User: The target is the Microcin J25-processing protein McjB C-terminal domain-containing protein from Hyphomicrobiales.

Target sequence: MPPEAADAPAPQALDRLVFRLRLWLSARTLPARIAGRSFSGILVQASSAQPDTWPRFPVPYIAKRVGRVARWPILMRNNRCLRTGLVGFAALRRCGYDPKLHFSVDPKSVGKPRLSAHCWVTLDGVEVINASIPGQVQIHVHAAPALDHHDPRGARA

Starting minibinder: MKKMLKKFKKYSKKNKEDPSEVFIAFFIYASISGGGDDDDDDTLTFDVDDKEFQKFFKELFEYLMKQ

The predicted pose of the binder on its target:
């Protein structure tokens, strides 16, 4: 049994296959995961992920695979940017990154029959999944805590 | 839509959620209910036909902008 040959190429290939399958399932099952009745904490529930539980793939690779899943017409046709943002945020978190999830609205659409919004993901201030839309107003930035220590902000963690 | 509006208003009034989280909860809930639109691919568009709901979101947004 040749451990060096098996370790170097085969584990990464298997990790990539597992990553792509888990990512697809994450996107497919997102509505069921948040079909609970509570509005409180729905963003936390929709974006939840255990940190550092997946191999630390390069960010461009993660973003590419998230975008490919989001472009699947049957699974993610509606609300693509929201699902891409939620799935991408969770995937980055699982791979050991500390992303932020941003939400914006078109101020001209507020108070009118058609409300327009957007979401995107940044890493250290760099837009890595989706991109902000010029002219929209950012209304929220979400980041998951590393650990729950019951601190006022979770800041010590 | 009217049933969802009533539930959403209750949630907002019980509030412990800041105004931005109210917008986000609406975006997520409406998306699950099939209220989202896939035109333009990378934007979210929601039909808010109820004038009381339109006013509610306008007031909420104005509060956010005063910060």
């Amino acid at each position: 049994m040749p451990p060096e040959a098996a370790d170097a190429p085969a584990p990464q290939a298997l990790d990539r296959l597992v990553f792509r399958l888990r990512l697809w399932l994450s996107a497919r099952t997102l509505p069921a995961r948040i079909a609970g009745r509570s509005f409180s904490g729905i963003l936390v529930q929709a974006s939840s992920a255990q940190p550092d539980t997946w191999p630390r793939f390069p960010v461009p690779y993660i973003a590419k695979r998230v975008g490919r899943v989001a472009r699947w017409p049957i699974l993610m046709r509606n609300n693509r940017c929201l699902r891409t943002g939620l799935v991408g945020f969770a995937a980055l978190r699982r791979c050991g990154y500390d992303p932020k999830l941003h939400f914006s609205v078109d101020p001209k659409s507020v108070g009118k029959p058609r409300l327009s919004a957007h979401c995107w993901v940044t890493l250290d201030g760099v837009e890595v999944i989706n991109a902000s839309i010029p002219g929209q107003v950012q209304i929220h930035v979400h980041a998951a805590p590393a650990l729950d220590h019951h601190d006022p902000r979770g800041a010590r963690a | 839509m009217k049933k969802m509006l009533k539930k959403f208003k209750k949630y907002s009034k019980k509030n412990k959620e800041d105004p931005s989280e109210v917008f986000i909860a609406f975006f997520i809930y409406a998306s699950i209910s099939g209220g989202g639109d896939d035109d333009d691919d990378d934007t979210l568009t929601f039909d808010v036909d109820d004038k009381e709901f339109q006013k509610f979101f306008k007031e909420l947004f104005e509060y956010l902008m005063k910060q």

Advisor: All structures and binding outcomes here are computed by a model, not measured.

User: Is A25Y+D37H+L44F+F57Y an improvement over the starting design?

Advisor: No, it's predicted to be a large step backward, with no reliable bound structure. Binder L44 originally rests against target N79, C81, L82 and A117, while D37 forms a salt bridge with target R114. A25 and F57 only graze the target. A rigid ring at 44 may crowd its site, and histidine gives up the negative charge at 37, but no single mutation can be blamed.

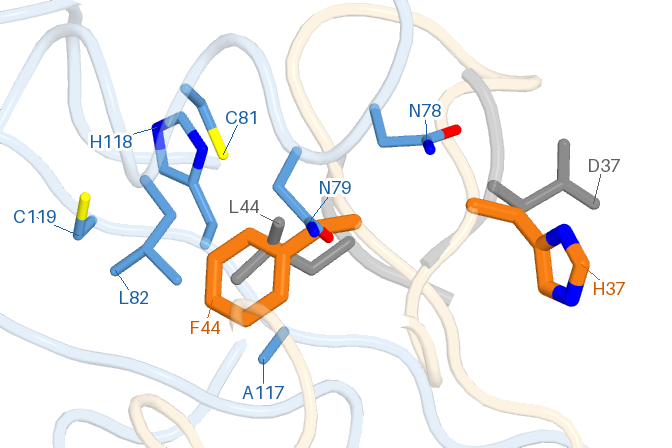
L44F and D37H, old side chains gray and new ones orange, with target residues including N79, C81, L82 and A117 in blue. Throughout, dashed lines are the polar contacts of just the one model drawn; the description keeps to bonds found in a majority of the models.

User: Does T43L damage the interface?

Advisor: No, predicted binding holds, and the starting design remains the working design. T43, on the binder's second strand, brushes target C81, A117, H118 and I133. Leucine settles against I133, and binder I28 picks up target L82, apparently without net benefit.

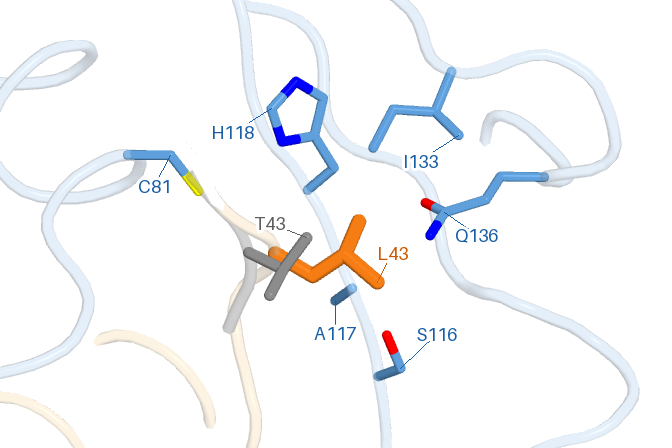
T43L with target C81, H118 and I133.

User: Does K58I+F61L weaken or strengthen the association?

Advisor: It weakens it sharply in the prediction, leaving no dependable pose. In the binder's third helix, K58 hardly reaches the target, whereas F61 covers target V105, P107, V110 and V137. Leucine may be too small for that hydrophobic patch, though its effect isn't separated from that of K58I.

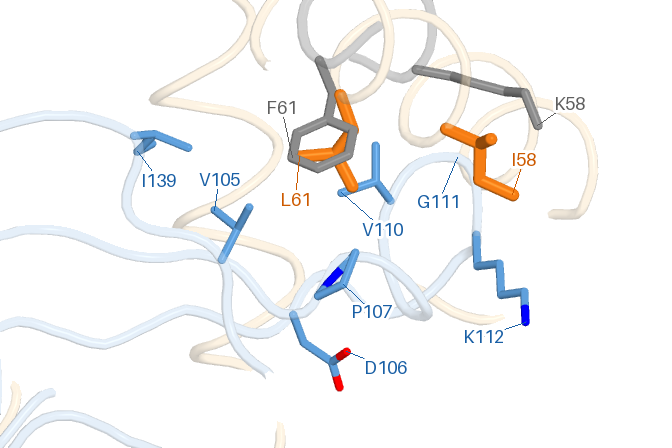
F61L and K58I laid onto the earlier pose, with target V105, P107 and V110.

User: Does I24V improve on the working design?

Advisor: No, it's predicted to be on par and isn't kept. In the binder's second helix, valine reaches the same target residues as isoleucine: L43, F103 and H140. The extra carbon seems dispensable. Nearby packing grows a little, while binder D41 loses its salt bridge with target R80.

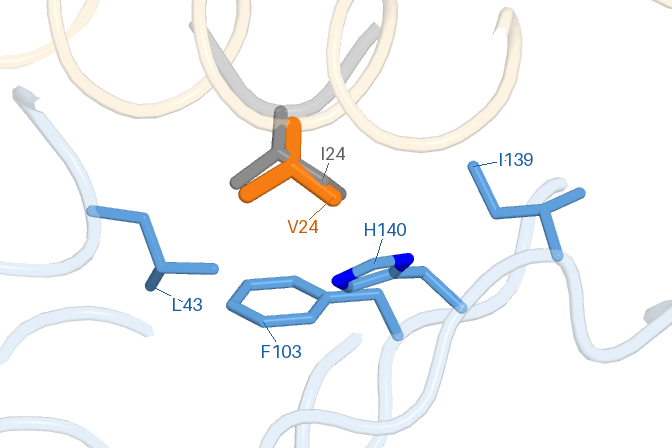
I24V with target L43, F103 and H140.

User: Can you tell me whether F23I+I28F harms the interface?

Advisor: Yes, binding likely suffers. Binder position 23 still touches target I139, and phenylalanine at 28 extends beyond target I42 and L43 to I34, A46, L82 and L86. However, binder S31 loses its hydrogen bond to target N79, and the D41 salt bridge goes too. The ring may displace neighboring polar groups, though F23I could also contribute.

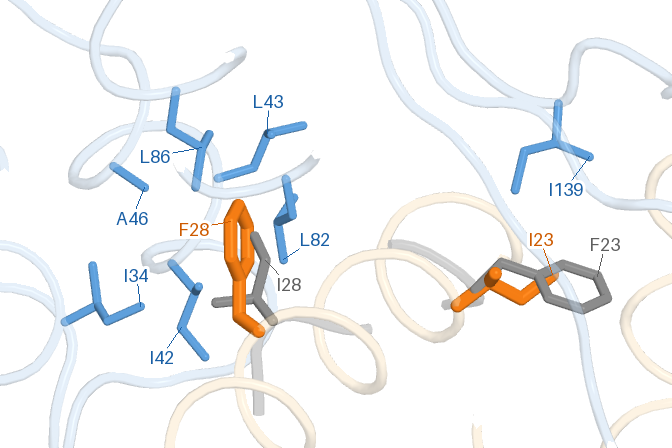
I28F and F23I with target I42, L43, L82 and I139.

User: Does F8T+E21D+D37G+D49E strengthen or weaken binding?

Advisor: It's predicted to weaken it greatly, and no convincing complex emerges. F8, in the binder's first helix, lies against target F39, and D37 pairs with target R114. Threonine removes the aromatic ring and glycine removes the charge, so either could matter. Binder E21 and D49 have little contact to lose.

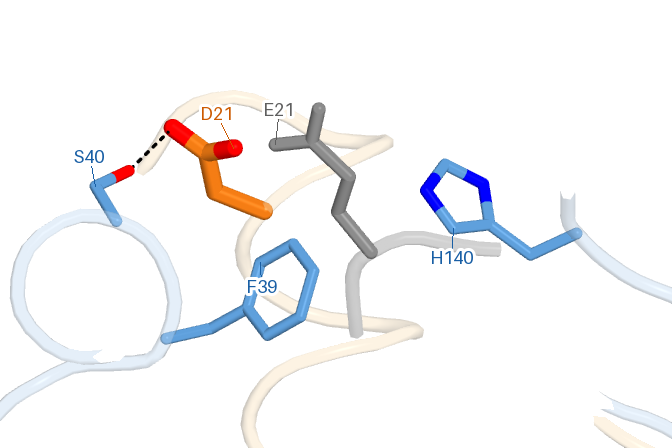
E21D with target F39, S40 and H140.

User: Is S20L an improvement?

Advisor: No, it's a major predicted setback, with the binder no longer placed reliably. Binder S20 sits against target H140 and hydrogen-bonds to it. Leucine cannot make that bond and is much bulkier, so it may not fit where the second helix approaches the target.

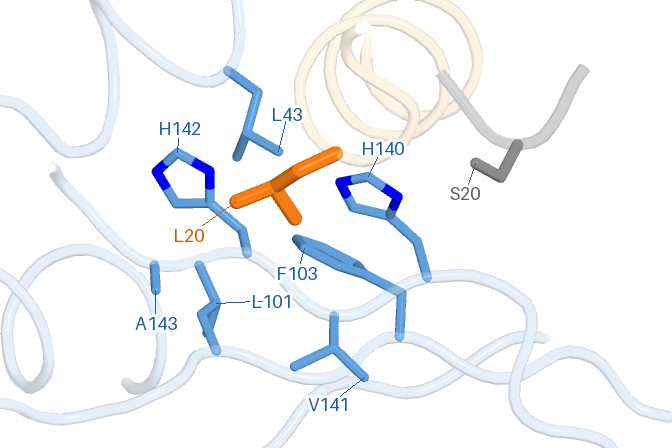
S20L laid onto the earlier pose, with target L43, F103 and H140.

User: Does Y29M+L64I damage the interface?

Advisor: No, binding likely holds, and the working design stays unchanged. Methionine at binder position 29 keeps tyrosine's contact with target F39 and adds I42. Isoleucine at 64 draws back from target I139, which binder F61 now reaches. The D41 salt bridge is lost again, and the gains and losses may simply offset each other.

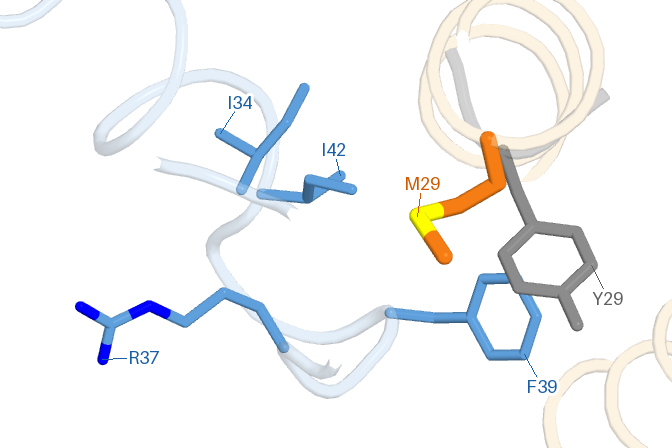
Y29M with target F39 and I42.

User: Does L44M weaken or strengthen the association?

Advisor: It strengthens it in the prediction, so this becomes the working design. Methionine keeps leucine's contacts with target N79, C81, L82 and A117, along with the backbone hydrogen bond to A117, and also reaches target F103 and H118. A longer, flexible, unbranched side chain probably fills this site better without disturbing the strand pairing.

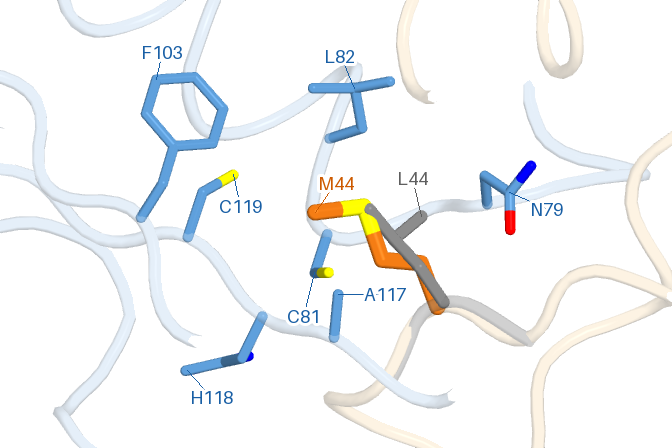
L44M with target C81, L82, F103, A117 and H118.

User: Is F8L+F27L+F46Y+D49L better than the new working design?

Advisor: No, it's a predicted step backward. Leucine at 8 still meets target F39, and position 49 remains peripheral. But leucine at 27 loses target V105, keeping only A117, and tyrosine at 46 retains its backbone bond to target L115 while losing N79. Binder M44 and T45 also let go of N79. Loosening there or at V105 could explain the decline.

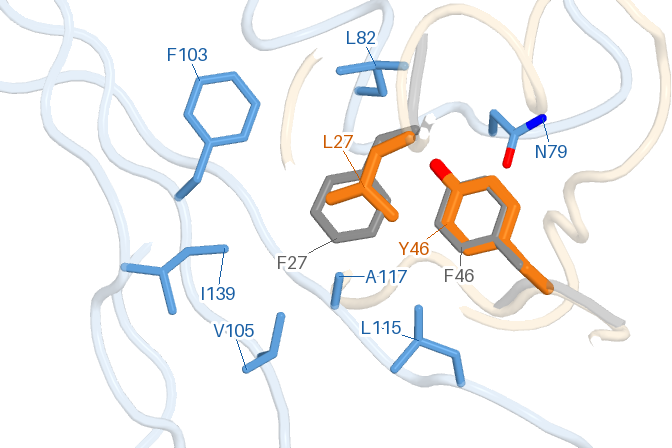
F46Y and F27L with target N79, V105, L115 and A117.

User: Does S20A hurt the interface?

Advisor: No, predicted binding is about the same, and the mutation isn't adopted. Alanine gives up the hydrogen bond to target H140 and only skims it and I139, while binder A25 and I28 gain packing. The bond thus looks expendable, suggesting that leucine's problem here is bulk.

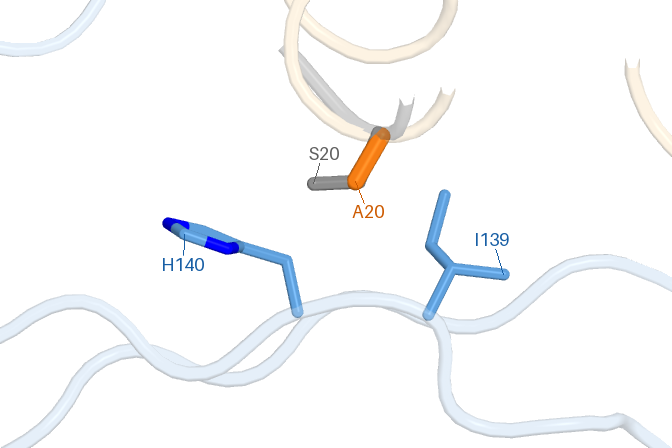
S20A with target I139 and H140.

User: Which way does F8W+F23E+I28V+Q54E move binding?

Advisor: It weakens it severely in the prediction, with no trustworthy pose. F23E puts a charge where the binder meets target I139, and I28V shortens a side chain lying against target I42, L43 and A46. The mutations also enlarge the ring beside target F39 and add an acid by the G111–P113 loop. Burying glutamate is a plausible cost, but it isn't tested alone.

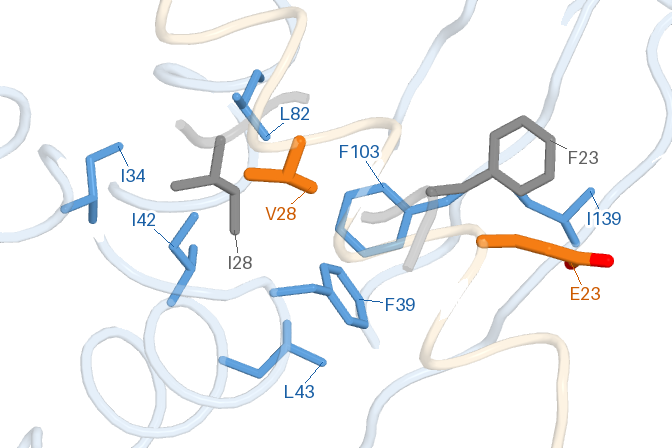
I28V and F23E with target I42, L43 and I139.

User: Is F23Q+S31T+I32L+F61R an improvement?

Advisor: No, it's predicted to be far worse, without a credible bound arrangement. Polar side chains replace the binder's rings against target I139 and the V105, P107 and V110 patch, probably a poor match for nonpolar surfaces. The subtler changes at S31, which bonds to target N79, and I32, beside target P31 and I34, can't be judged separately.

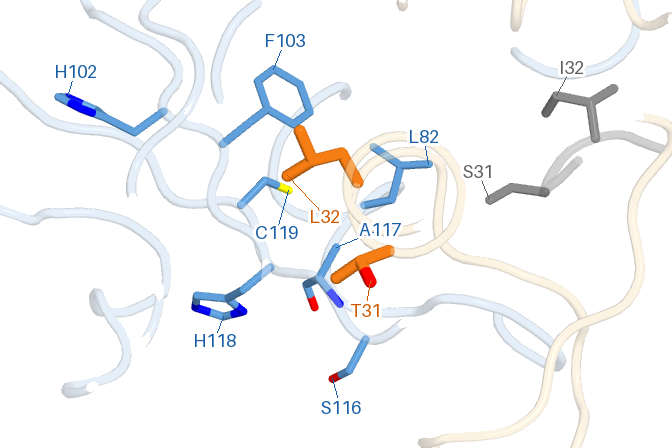
I32L and S31T laid onto the earlier pose, with target L82, F103 and A117.

User: Does D42G+Q54R damage the interface?

Advisor: No, it likely benefits binding, and both mutations join the working design. Glycine keeps the backbone hydrogen bond to target H118, and arginine lies along target G111, K112 and P113 as glutamine does. Those unchanged contacts don't explain the gain. Elsewhere, binder D38 engages target N79 and the R80 backbone, and F27 gains target L115, though K7 and T45 lose contacts. Glycine's flexibility might let the acidic stretch settle, but neither mutation is isolated.

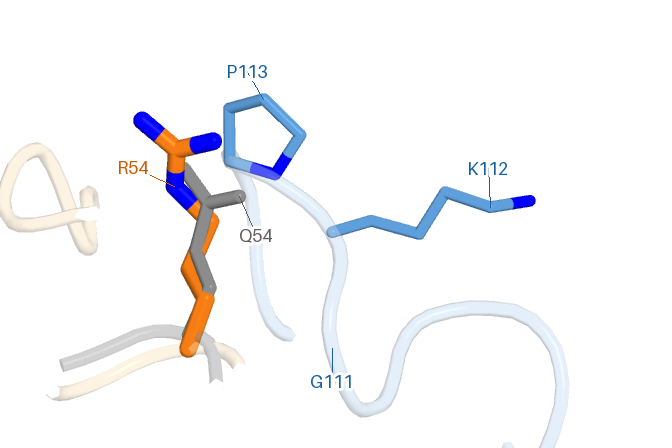
Q54R with target G111, K112 and P113.

User: Does I32N weaken or strengthen the association?

Advisor: It does neither in the prediction and isn't carried forward. Asparagine stays against target P31 and I34 and adds a hydrogen bond to the P31 backbone, while binder S31 gains one to target R83. These bonds may only repay the cost of shedding water from polar groups.

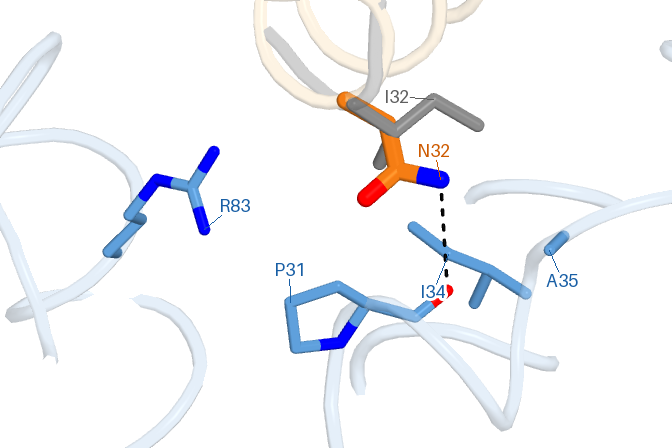
I32N with target P31, I34 and R83.

User: Does S20A+I24V+A25T+G36A improve on the working design?

Advisor: Yes, it's a predicted improvement and becomes the working design. Binder A20 rests on target H140, and V24 keeps target L43, F103 and H140. Threonine at 25 turns a glancing contact with target F39 and I42 into real packing, and alanine at 36 does likewise with target N79. Binder D38 also gains a backbone bond to target N78. S20A and I24V are each neutral in earlier designs, which points to A25T, G36A or the combination.

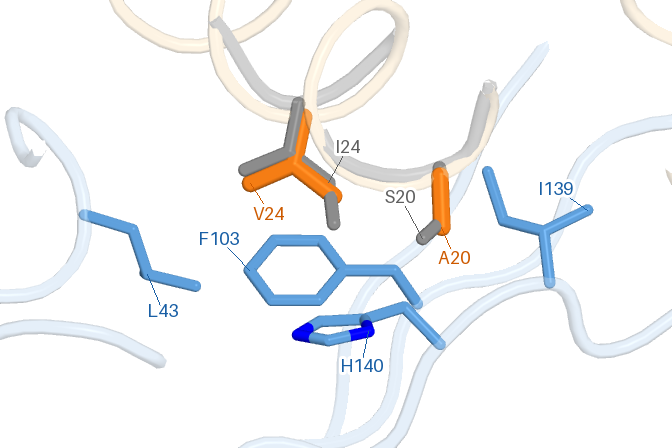
I24V and S20A with target L43, F103 and H140.

User: Does T25V+S31L+M44V+M65Y harm the interface?

Advisor: Yes, predicted binding suffers badly, and no reliable pose remains. Leucine at 31 cannot hydrogen-bond to target N79, and valine at 44 is probably too short for the site around target C81, A117 and H118. The binder's side chains against target F39 and I42 (position 25) and V137 (position 65) change too, so the cause stays unresolved.

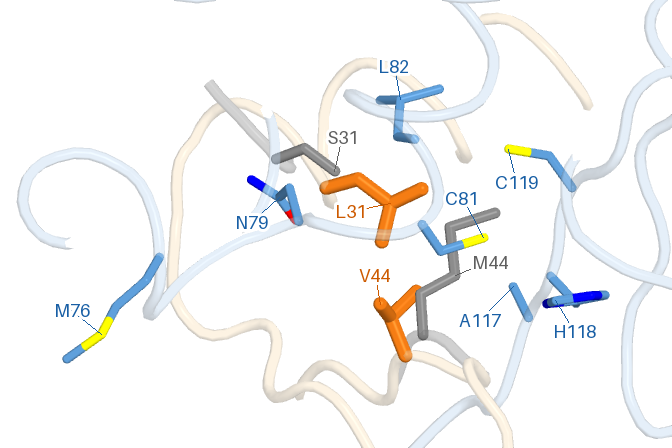
M44V and S31L with target N79, C81, A117 and H118.

User: Which design is best overall, and what does this target want?

Advisor: The best carries S20A+I24V+A25T+G36A+D42G+L44M+Q54R. It's predicted to bind far better than the start, with a confidently modelled interface.

Final sequence: MKKMLKKFKKYSKKNKEDPAEVFVTFFIYASISGGADDDDDGTMTFDVDDKEFRKFFKELFEYLMKQ

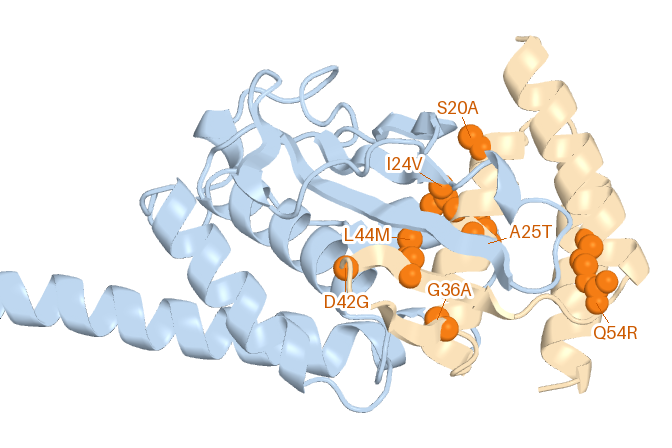
The final complex, target pale blue and binder pale orange, with side chains that differ from the start as orange spheres.

The predictions favor a broad hydrophobic face beside a paired strand. Binder F8, Y11, T25 and Y29 surround target F39, while V24 and I28 meet target L43. The rings of F23, F27 and F61 cover the surface around target V105 and I139 and look worth keeping, although they are only replaced alongside other mutations.

Binder positions 42, 44, 46 and 48 make backbone bonds along target P113–H118, and flexible methionine at 44 gives the clearest single gain. The favored design also keeps S31 and D38 bonded around target N79, and D37 and D47 paired with target R114. It has glycine at 42 and arginine at 54, which help as a pair.

Position 20 should stay small, as serine or alanine, while 24, 29, 32 and 43 tolerate some variation. The predictions argue against bulk at 20 and, less certainly, against rings at 28 or 44, valine at 44, and polar or charged side chains at 23 and 61.